The starting design is a 90-residue helical minibinder set against a Tir chaperone (CesT) family protein from Comamonadaceae.

Target: MASLNHAGFAGYALRARLDPGAPRADGSVALVFDGNMHVLLHPAGRGDIVLEAQVRALPIASLLADDAIMDALAVAGQRPPLDADYLVLSPDEDRLMLQLRVGAAASADEFEVALGRFLDSLTSWRAHFRVL

Starting design: MEEVKLDLRASFQVVVDYLLKVLKRIGDEENPAIKKLIEKLENGELSMEDLEKALKEMKKEDPDFSNFFRFFYVVLKRIKKRFKRERKRR

Predicted complex (target, then binder):
């Protein structure tokens, strides 16, 4: 089982007095912010972490799901180039997700900045789709 | 309010523009497959079919970004399927 082995996250968690809990079966760790922002931290290659959170559930109707996806891509294409997060689909293709990769060399400060930007972006996406 | 009519070429361009933008921000420049993909996208050298094949291969070869490449692969397939239906139903 892969496990989180990221010094920046460990430093951030210690400083924030955060108890991330036990890793899930896939090695990921779940955090909750503001009571409703559930963020998974996935171990990635080369010691990186991938942050992941749900933007929205997709409509069951295929045409409406297509429209939601294309709207999201058009909006994402217009966002400032400083954003390093990106959209993906859940494995069962019923949810639009947001991901951000945080490099293994990130300090605790750099991890905190990345996480903050990720949460801001997630909030913006959820507001765009009027889900929270 | 009525949805904007989906156009295959415009939809493909939206996908290409966003894919290129993200690849240039997060792409591993030491990965020659990613570097080559960026170059082809910038030059307009890929057809939809060629891009679909490239994405299918990239999602297999790059486990760190597999979900990202899978996302675009799925989107292209959905666009193609939708436009096939529209042509047959006319």
């Amino acid at each position: 089982m892969a496990s989180l082995n990221h010094a920046g996250f460990a430093g951030y968690a210690l400083r924030a007095r955060l108890d991330p809990g036990a890793p899930r079966a896939d090695g990921s760790v779940a955090l909750v912010f503001d009571g409703n922002m559930h963020v998974l931290l996935h171990p990635a290659g080369r010691g990186d972490i991938v942050l992941e959170a749900q933007v929205r559930a997709l409509p069951i109707a295929s045409l409406l799901a297509d429209d939601a996806i294309m709207d999201a891509l058009a909006v994402a294409g217009q966002r400032p180039p400083l954003d390093a997060d990106y959209l993906v689909l859940s494995p069962d293709e019923d949810r639009l997700m947001l991901q951000l990769r945080v490099g293994a060399a990130a300090s605790a400060d750099e991890f905190e900045v990345a996480l903050g930007r990720f949460l801001d972006s997630l909030t913006s996406w959820r507001a765009h789709f009027r889900v929270l | 309010m009525e949805e904007v009519k989906l156009d295959l070429r415009a939809s493909f361009q939206v996908v290409v523009d966003y894919l290129l933008k993200v690849l240039k921000r997060i792409g591993d420049e030491e990965n020659p497959a990613i570097k080559k993909l960026i170059e082809k996208l910038e030059n307009g050298e890929l057809s939809m079919e060629d891009l679909e094949k490239a994405l299918k291969e990239m999602k297999k070869e790059d486990p760190d970004f597999s979900n990202f490449f899978r996302f675009f692969y799925v989107v292209l397939k959905r666009i193609k399927k939708r436009f096939k239906r529209e042509r047959k139903r006319r």

The binder lays helices 1 and 4 over a hydrophobic patch formed by the target's Ile69, Met70 and Leu73 and its strand from Tyr86 to Leu89, with charged contacts around the rim. All structures and binding effects here come from computation rather than measurement. Throughout, mutated positions belong to the binder and the residues they touch to the target.

## Round 1: R25S+E42K

Arg25 hydrogen-bonds to the backbone of the target's Pro81 and Leu82, while Glu42 has no lasting contact. In the R25S+E42K variant, predicted binding is about as strong as in the starting design, which remains the working design. Serine only grazes Asp83 and Ala84, so arginine's hold on this loop seems dispensable.

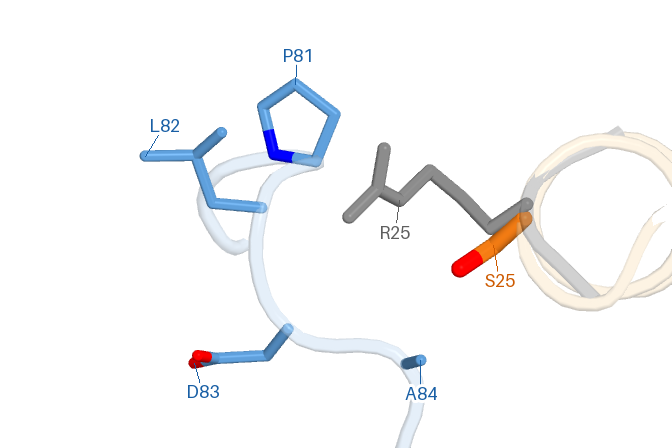
R25S beside the target's Pro81 to Ala84, with the old side chain gray, the new one orange and target residues blue. Here and below, any dashes link polar atoms that lie close in one sampled model; the discussion ignores those that don't recur across predictions.

## Round 2: N67H+R82E

Asn67 brushes Val88 and Gln99; Arg82 rests on Leu63 and forms a salt bridge with the target's Asp67. Together, these mutations tend to worsen predicted binding. Histidine stays peripheral, while glutamate loses the bridge and brings negative charge to an acidic patch, the likelier culprit.

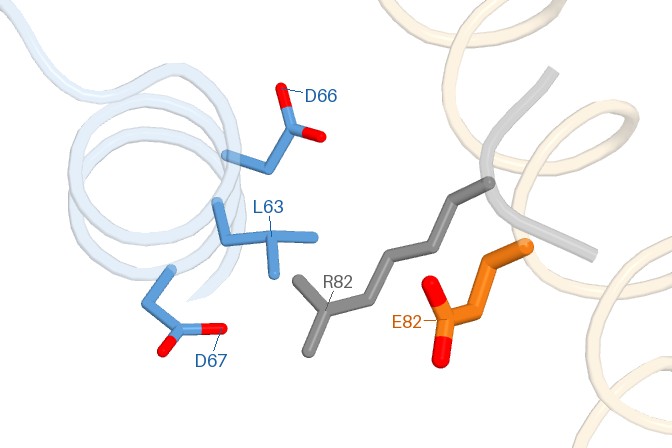
R82E near the target's Leu63, Asp66 and Asp67.

## Round 3: E3K+Y18F

Glu3 is off the interface, whereas Tyr18 lies against Leu73 and Ala76 and hydrogen-bonds to the Leu87 backbone. The predicted affinity of E3K+Y18F trails the working design's by a wide margin. Phenylalanine keeps the packing but lacks the hydroxyl, suggesting that this hydrogen bond is an anchor.

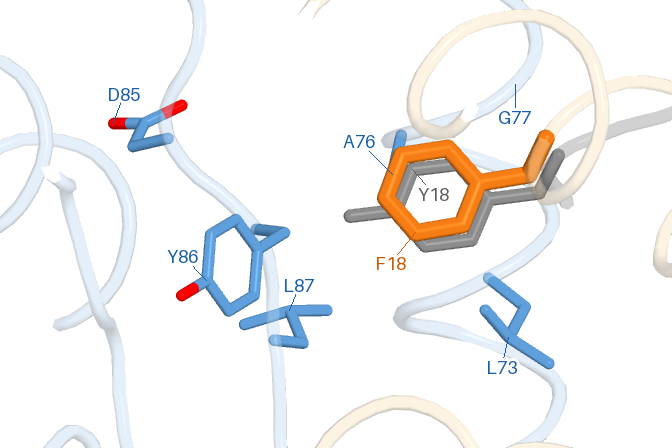
Y18F among the target's Leu73, Ala76 and Leu87.

## Round 4: L6Y+F71Y

Leu6 makes no stable contact; Phe71 nestles among Ile69, Leu73, Leu87, Val88 and Leu89. The computed outcome, relative to the working design, is a loss. Tyr71 trades Ile69 for Leu96, and its hydroxyl probably suits this greasy pocket poorly, though L6Y could contribute.

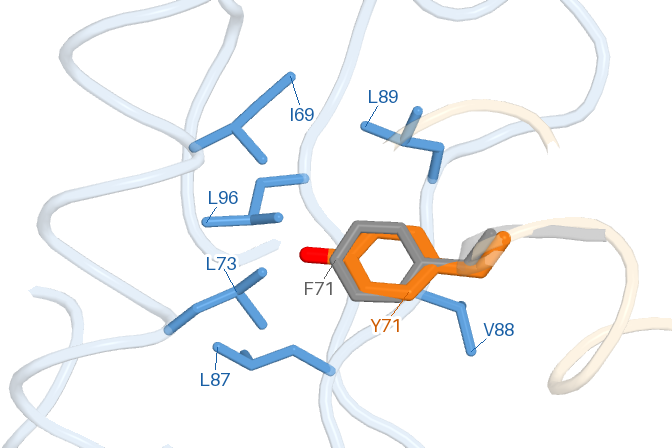
F71Y with the target's Ile69, Leu73, Leu87 to Leu89 and Leu96.

## Round 5: K21I+F71L

Lys21 hydrogen-bonds to the backbone of the target's Ala76, Gly77 and Arg79, and Phe71 fills the hydrophobic pocket. The pair leaves the binder about equally potent in the model. Isoleucine keeps only packing on Gly77, and leucine holds Leu87 to Leu89. Apparently neither the lysine's bonds nor the aromatic ring is essential.

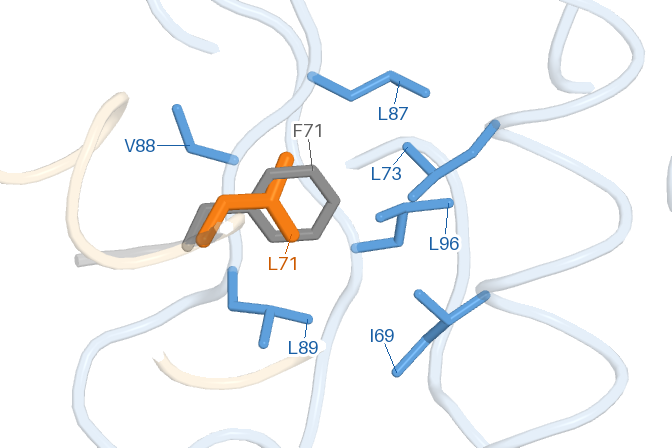
F71L with the target's Ile69, Leu73 and Leu87 to Leu89.

## Round 6: D64A+N67K

Asp64 pairs with Arg101 and hydrogen-bonds to the Gly45 backbone; Asn67 sits lightly by Val88 and Gln99. In this variant, the modelled bond with the target is weaker than in the working design. Ala64 moves against His42 and Val50, and Lys67 bridges to Glu52. Even with the binder's Asp62 taking up Arg101, the new contacts seem not to repay the loss of Asp64.

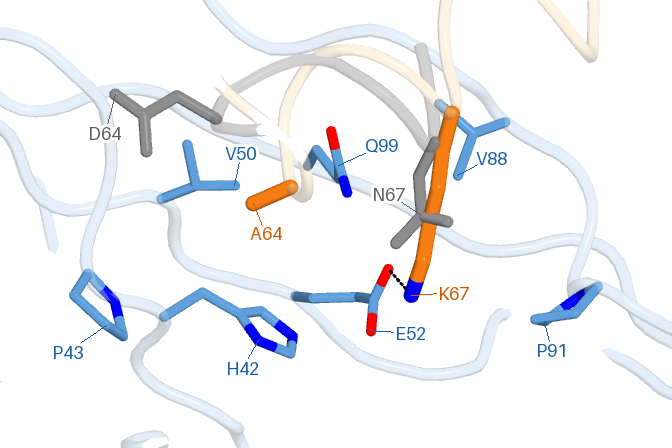
D64A+N67K near the target's His42, Val50 and Glu52, with the old binder laid onto the new pose.

## Round 7: R25K+R82L

Arg25 holds the Pro81 loop, and Arg82 engages the target's Leu63 and Asp67. Changing both tends to weaken computed binding. Lysine retains a bond to Pro81, but leucine hardly reaches Leu63 or Asp66. Since position 25 tolerated serine, the missing salt bridge is the better explanation.

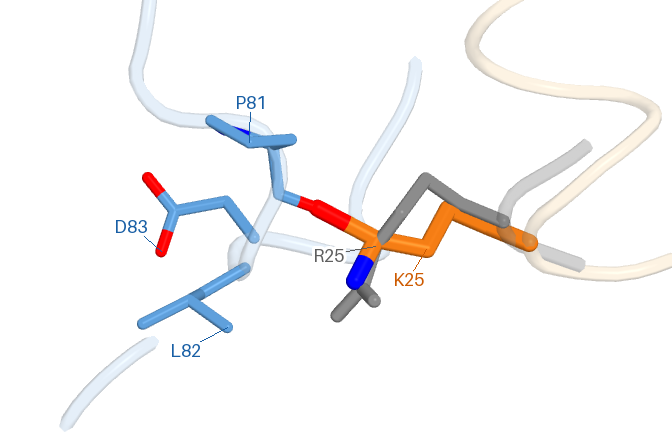
R25K beside the target's Pro81, Leu82 and Asp83.

## Round 8: K21H+F65Y

Lys21 bonds to the backbone around Gly77, and Phe65 leans on Arg101. The expected affinity of K21H+F65Y roughly equals the working design's. Histidine merely skims the target, while tyrosine keeps Arg101 and adds Tyr86. Position 21 again looks permissive.

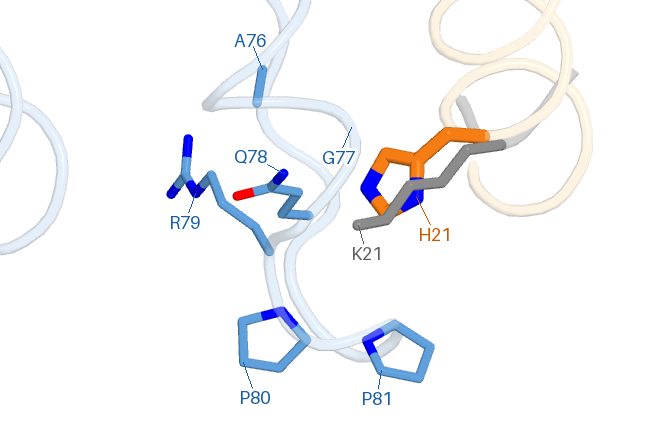
K21H along the target's Ala76 to Pro81.

## Round 9: N67D+I79L

Asn67 lies at the fringe of Val88 and Gln99, and Ile79 contacts Met70. The predicted outcome is a gain, and this becomes the working design. The new aspartate hydrogen-bonds to Gln99, despite nearby Glu52 sharing its charge, and leucine stays on Met70. Either the added bond or a better leucine fit could be responsible.

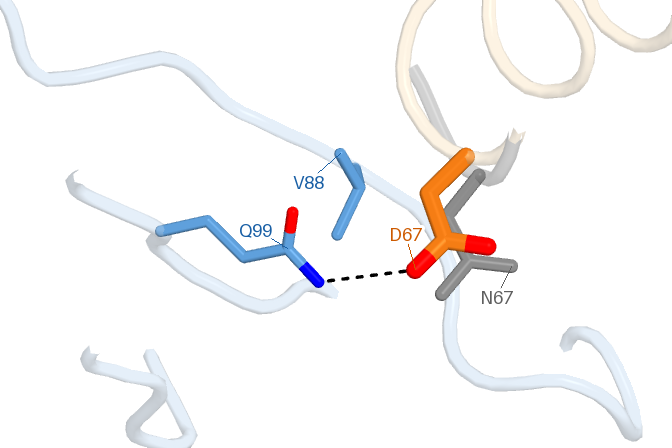
N67D beside the target's Val88 and Gln99.

## Round 10: F68Y+R82N

Phe68 sits against Tyr86, and Arg82 still pairs with the target's Asp67. These mutations render the binder less potent in the model. Tyrosine preserves the Tyr86 contact, but asparagine is short and neutral and forms no bridge. Again, removing Arg82 seems the likelier cost.

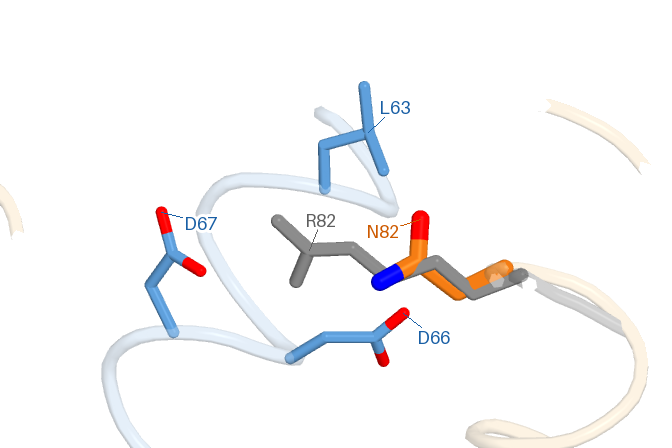
R82N near the target's Leu63, Asp66 and Asp67.

## Round 11: R25K+F71L

Arg25 now bonds to the Pro81 and Asp83 backbone, and Phe71 reaches across the pocket to Leu96. In this variant, predicted binding is about as strong as in the working design. Lysine still grips the loop and leucine covers Leu87 to Leu89, which apparently suffices. This also strengthens the case against R82L in round 7.

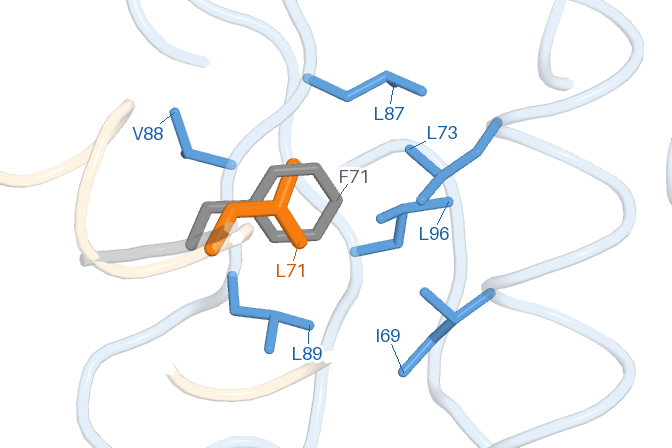
F71L with the target's Leu73, Leu87 to Leu89 and Leu96.

## Round 12: K5E+F68I

Lys5 has no persistent partner, and Phe68 contacts Tyr86. The combination tends to improve predicted binding and is carried forward as the working design. Isoleucine still meets Tyr86, Glu5 stays off the interface, and the binder's Phe71 loses Ile69 and Leu96. These contacts don't explain the gain, and neither mutation can be credited alone.

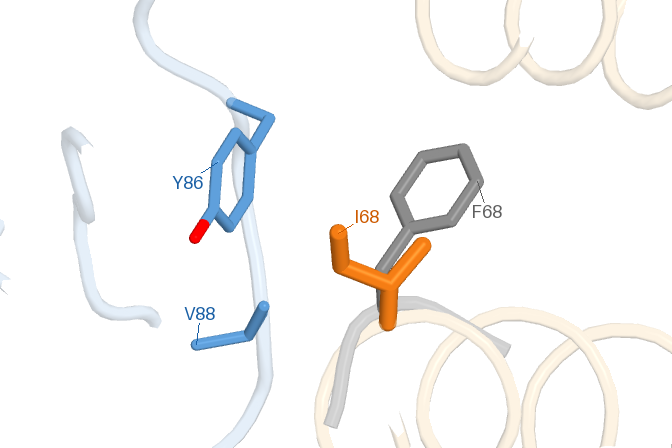
F68I beside the target's Tyr86 and Val88.

## Round 13: V15T+R70F

Val15 touches Met70, while the binder's Arg70 hydrogen-bonds to the backbone of Leu89 and Ser90. The computed affinity about matches the working design's. Threonine makes only glancing contact, and phenylalanine lies against Pro91 and Glu93, perhaps making up in packing what it loses in hydrogen bonds.

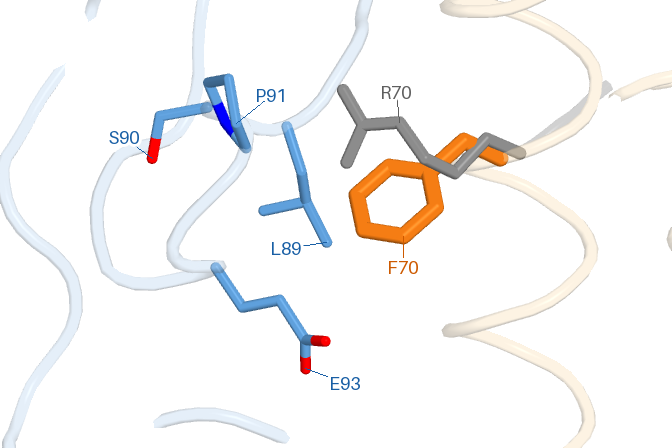
R70F beside the target's Leu89, Ser90, Pro91 and Glu93.

## Round 14: Y18R+F71I

Tyr18 bonds to the Leu87 backbone, and Phe71 covers Leu73 and Leu87 to Leu89. Against the working design, the predicted outcome is a large loss. Arginine keeps Leu73 and Ala76 but not the hydrogen bond; isoleucine picks up Ile69 but leaves Leu73 and Leu87. Round 3 points to the lost tyrosine, though isoleucine's branched shape may add to the cost.

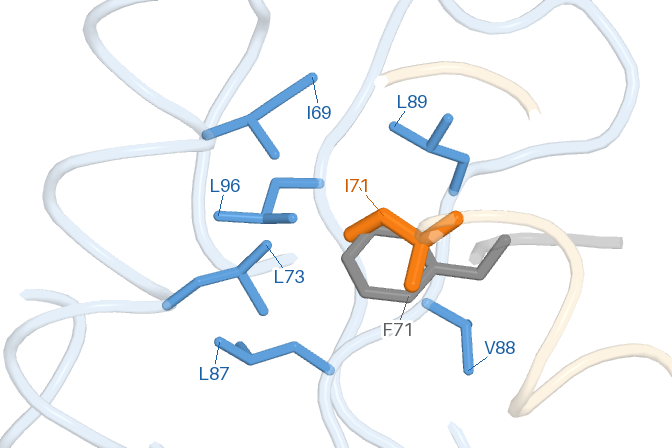
F71I with the target's Ile69, Leu73 and Leu87 to Leu89.

## Round 15: S11N+R70F

Ser11 just reaches Met70, and Arg70 holds the Leu89 and Ser90 backbone. The pair makes the binder neither clearly more nor less potent in the model. Asparagine settles onto Met70 and phenylalanine onto Glu93, seemingly an even exchange at the rim.

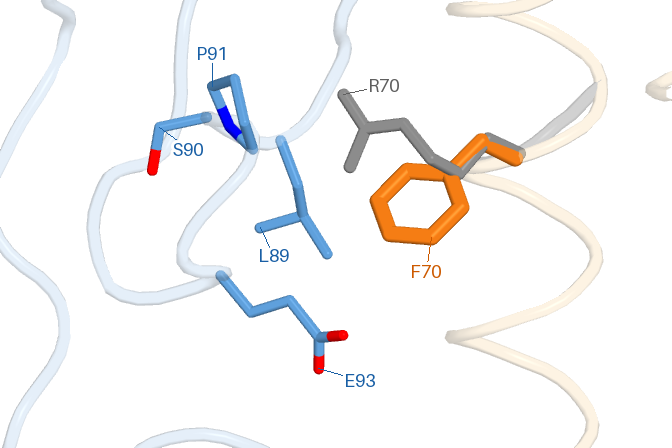
R70F near the target's Leu89 to Pro91 and Glu93.

## Round 16: L8H+R70F

Leu8 lies outside the interface, and Arg70 bonds to Leu89 and Ser90. Here the modelled bond with the target is about as strong as in the working design. Histidine finds no partner and phenylalanine again meets Glu93, the clearest sign that the arginine is replaceable.

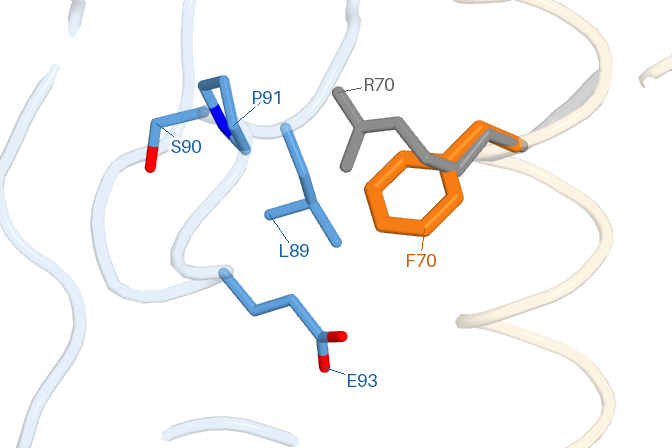
R70F alongside the target's Leu89, Ser90 and Glu93.

## Round 17: S11N+V14I

Ser11 grazes Met70, and Val14 sits on Met70, Leu73 and Ala74. These mutations tend to leave predicted binding alone. Asparagine again meets Met70, and isoleucine keeps valine's partners, so a little extra bulk seems to buy nothing.

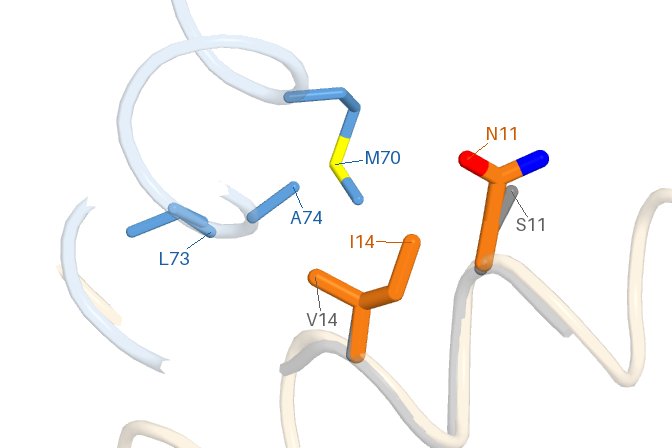
S11N+V14I against the target's Met70, Leu73 and Ala74.

## Round 18: S11W+R78Y

Ser11 is at the edge of Met70; Arg78 pairs with Asp66, hydrogen-bonds to the Ser62 backbone and rests on Ile69. The expected affinity falls short of the working design's. Tyrosine keeps the packing but loses both polar links. Tryptophan spreads over Met70, Leu73 and Ala74, while the binder's Val14 and Val15 lose Met70. Lost charge and crowding are both plausible causes.

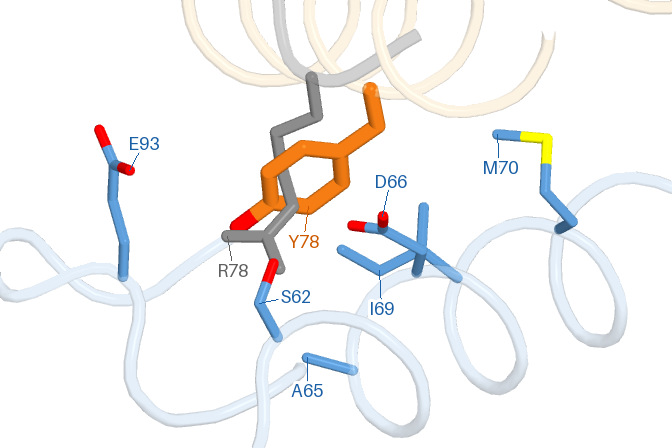
R78Y near the target's Ser62, Asp66 and Ile69.

## Round 19: L8H+V14I

Leu8 has no regular partner, and Val14 contacts Met70, Leu73 and Ala74. The computed outcome, compared with the working design, is a wash. Histidine stays clear of the target and isoleucine covers the same patch, suggesting that either aliphatic residue serves.

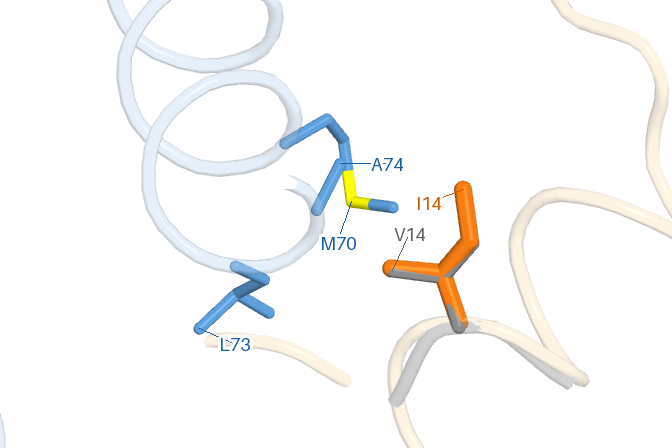
V14I against the target's Met70, Leu73 and Ala74.

## The final design

The best design is the one from round 12, carrying K5E+N67D+F68I+I79L. It is predicted to bind far better than the start, with a confidently modelled interface.

Final design: MEEVELDLRASFQVVVDYLLKVLKRIGDEENPAIKKLIEKLENGELSMEDLEKALKEMKKEDPDFSDIFRFFYVVLKRLKKRFKRERKRR

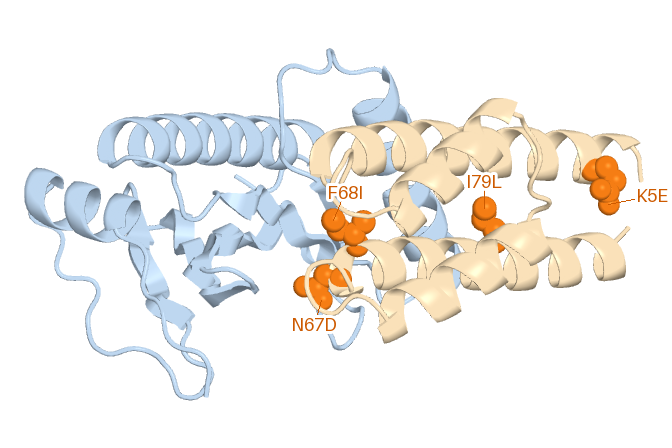
The whole final complex, with the target pale blue, the binder pale orange and side chains that differ from the start as orange spheres.

## What this target wants

The predictions favor a hydrophobic center held by a few well-placed polar groups. On the binder, Tyr18 appears most important, its hydroxyl reaching the target's Leu87 backbone. Position 71 suits phenylalanine or leucine, and position 14 valine or isoleucine. Around the rim, the predictions favor Arg82 and probably Arg78 facing the target's acidic Asp67 and Asp66, and Asp64 facing its Arg101.

The binder's Asp67 by the target's Gln99, Leu79 on Met70 and Ile68 on Tyr86 all belong to the predicted gains, though each arrived with a second mutation. Binder positions 21, 25 and 70 look flexible despite their hydrogen bonds.

The changes to avoid, on these predictions, are replacing Tyr18 and removing the charges at 64, 78 or 82. Tyrosine or isoleucine at 71 and tryptophan at 11 are also suspect, although none was tried alone.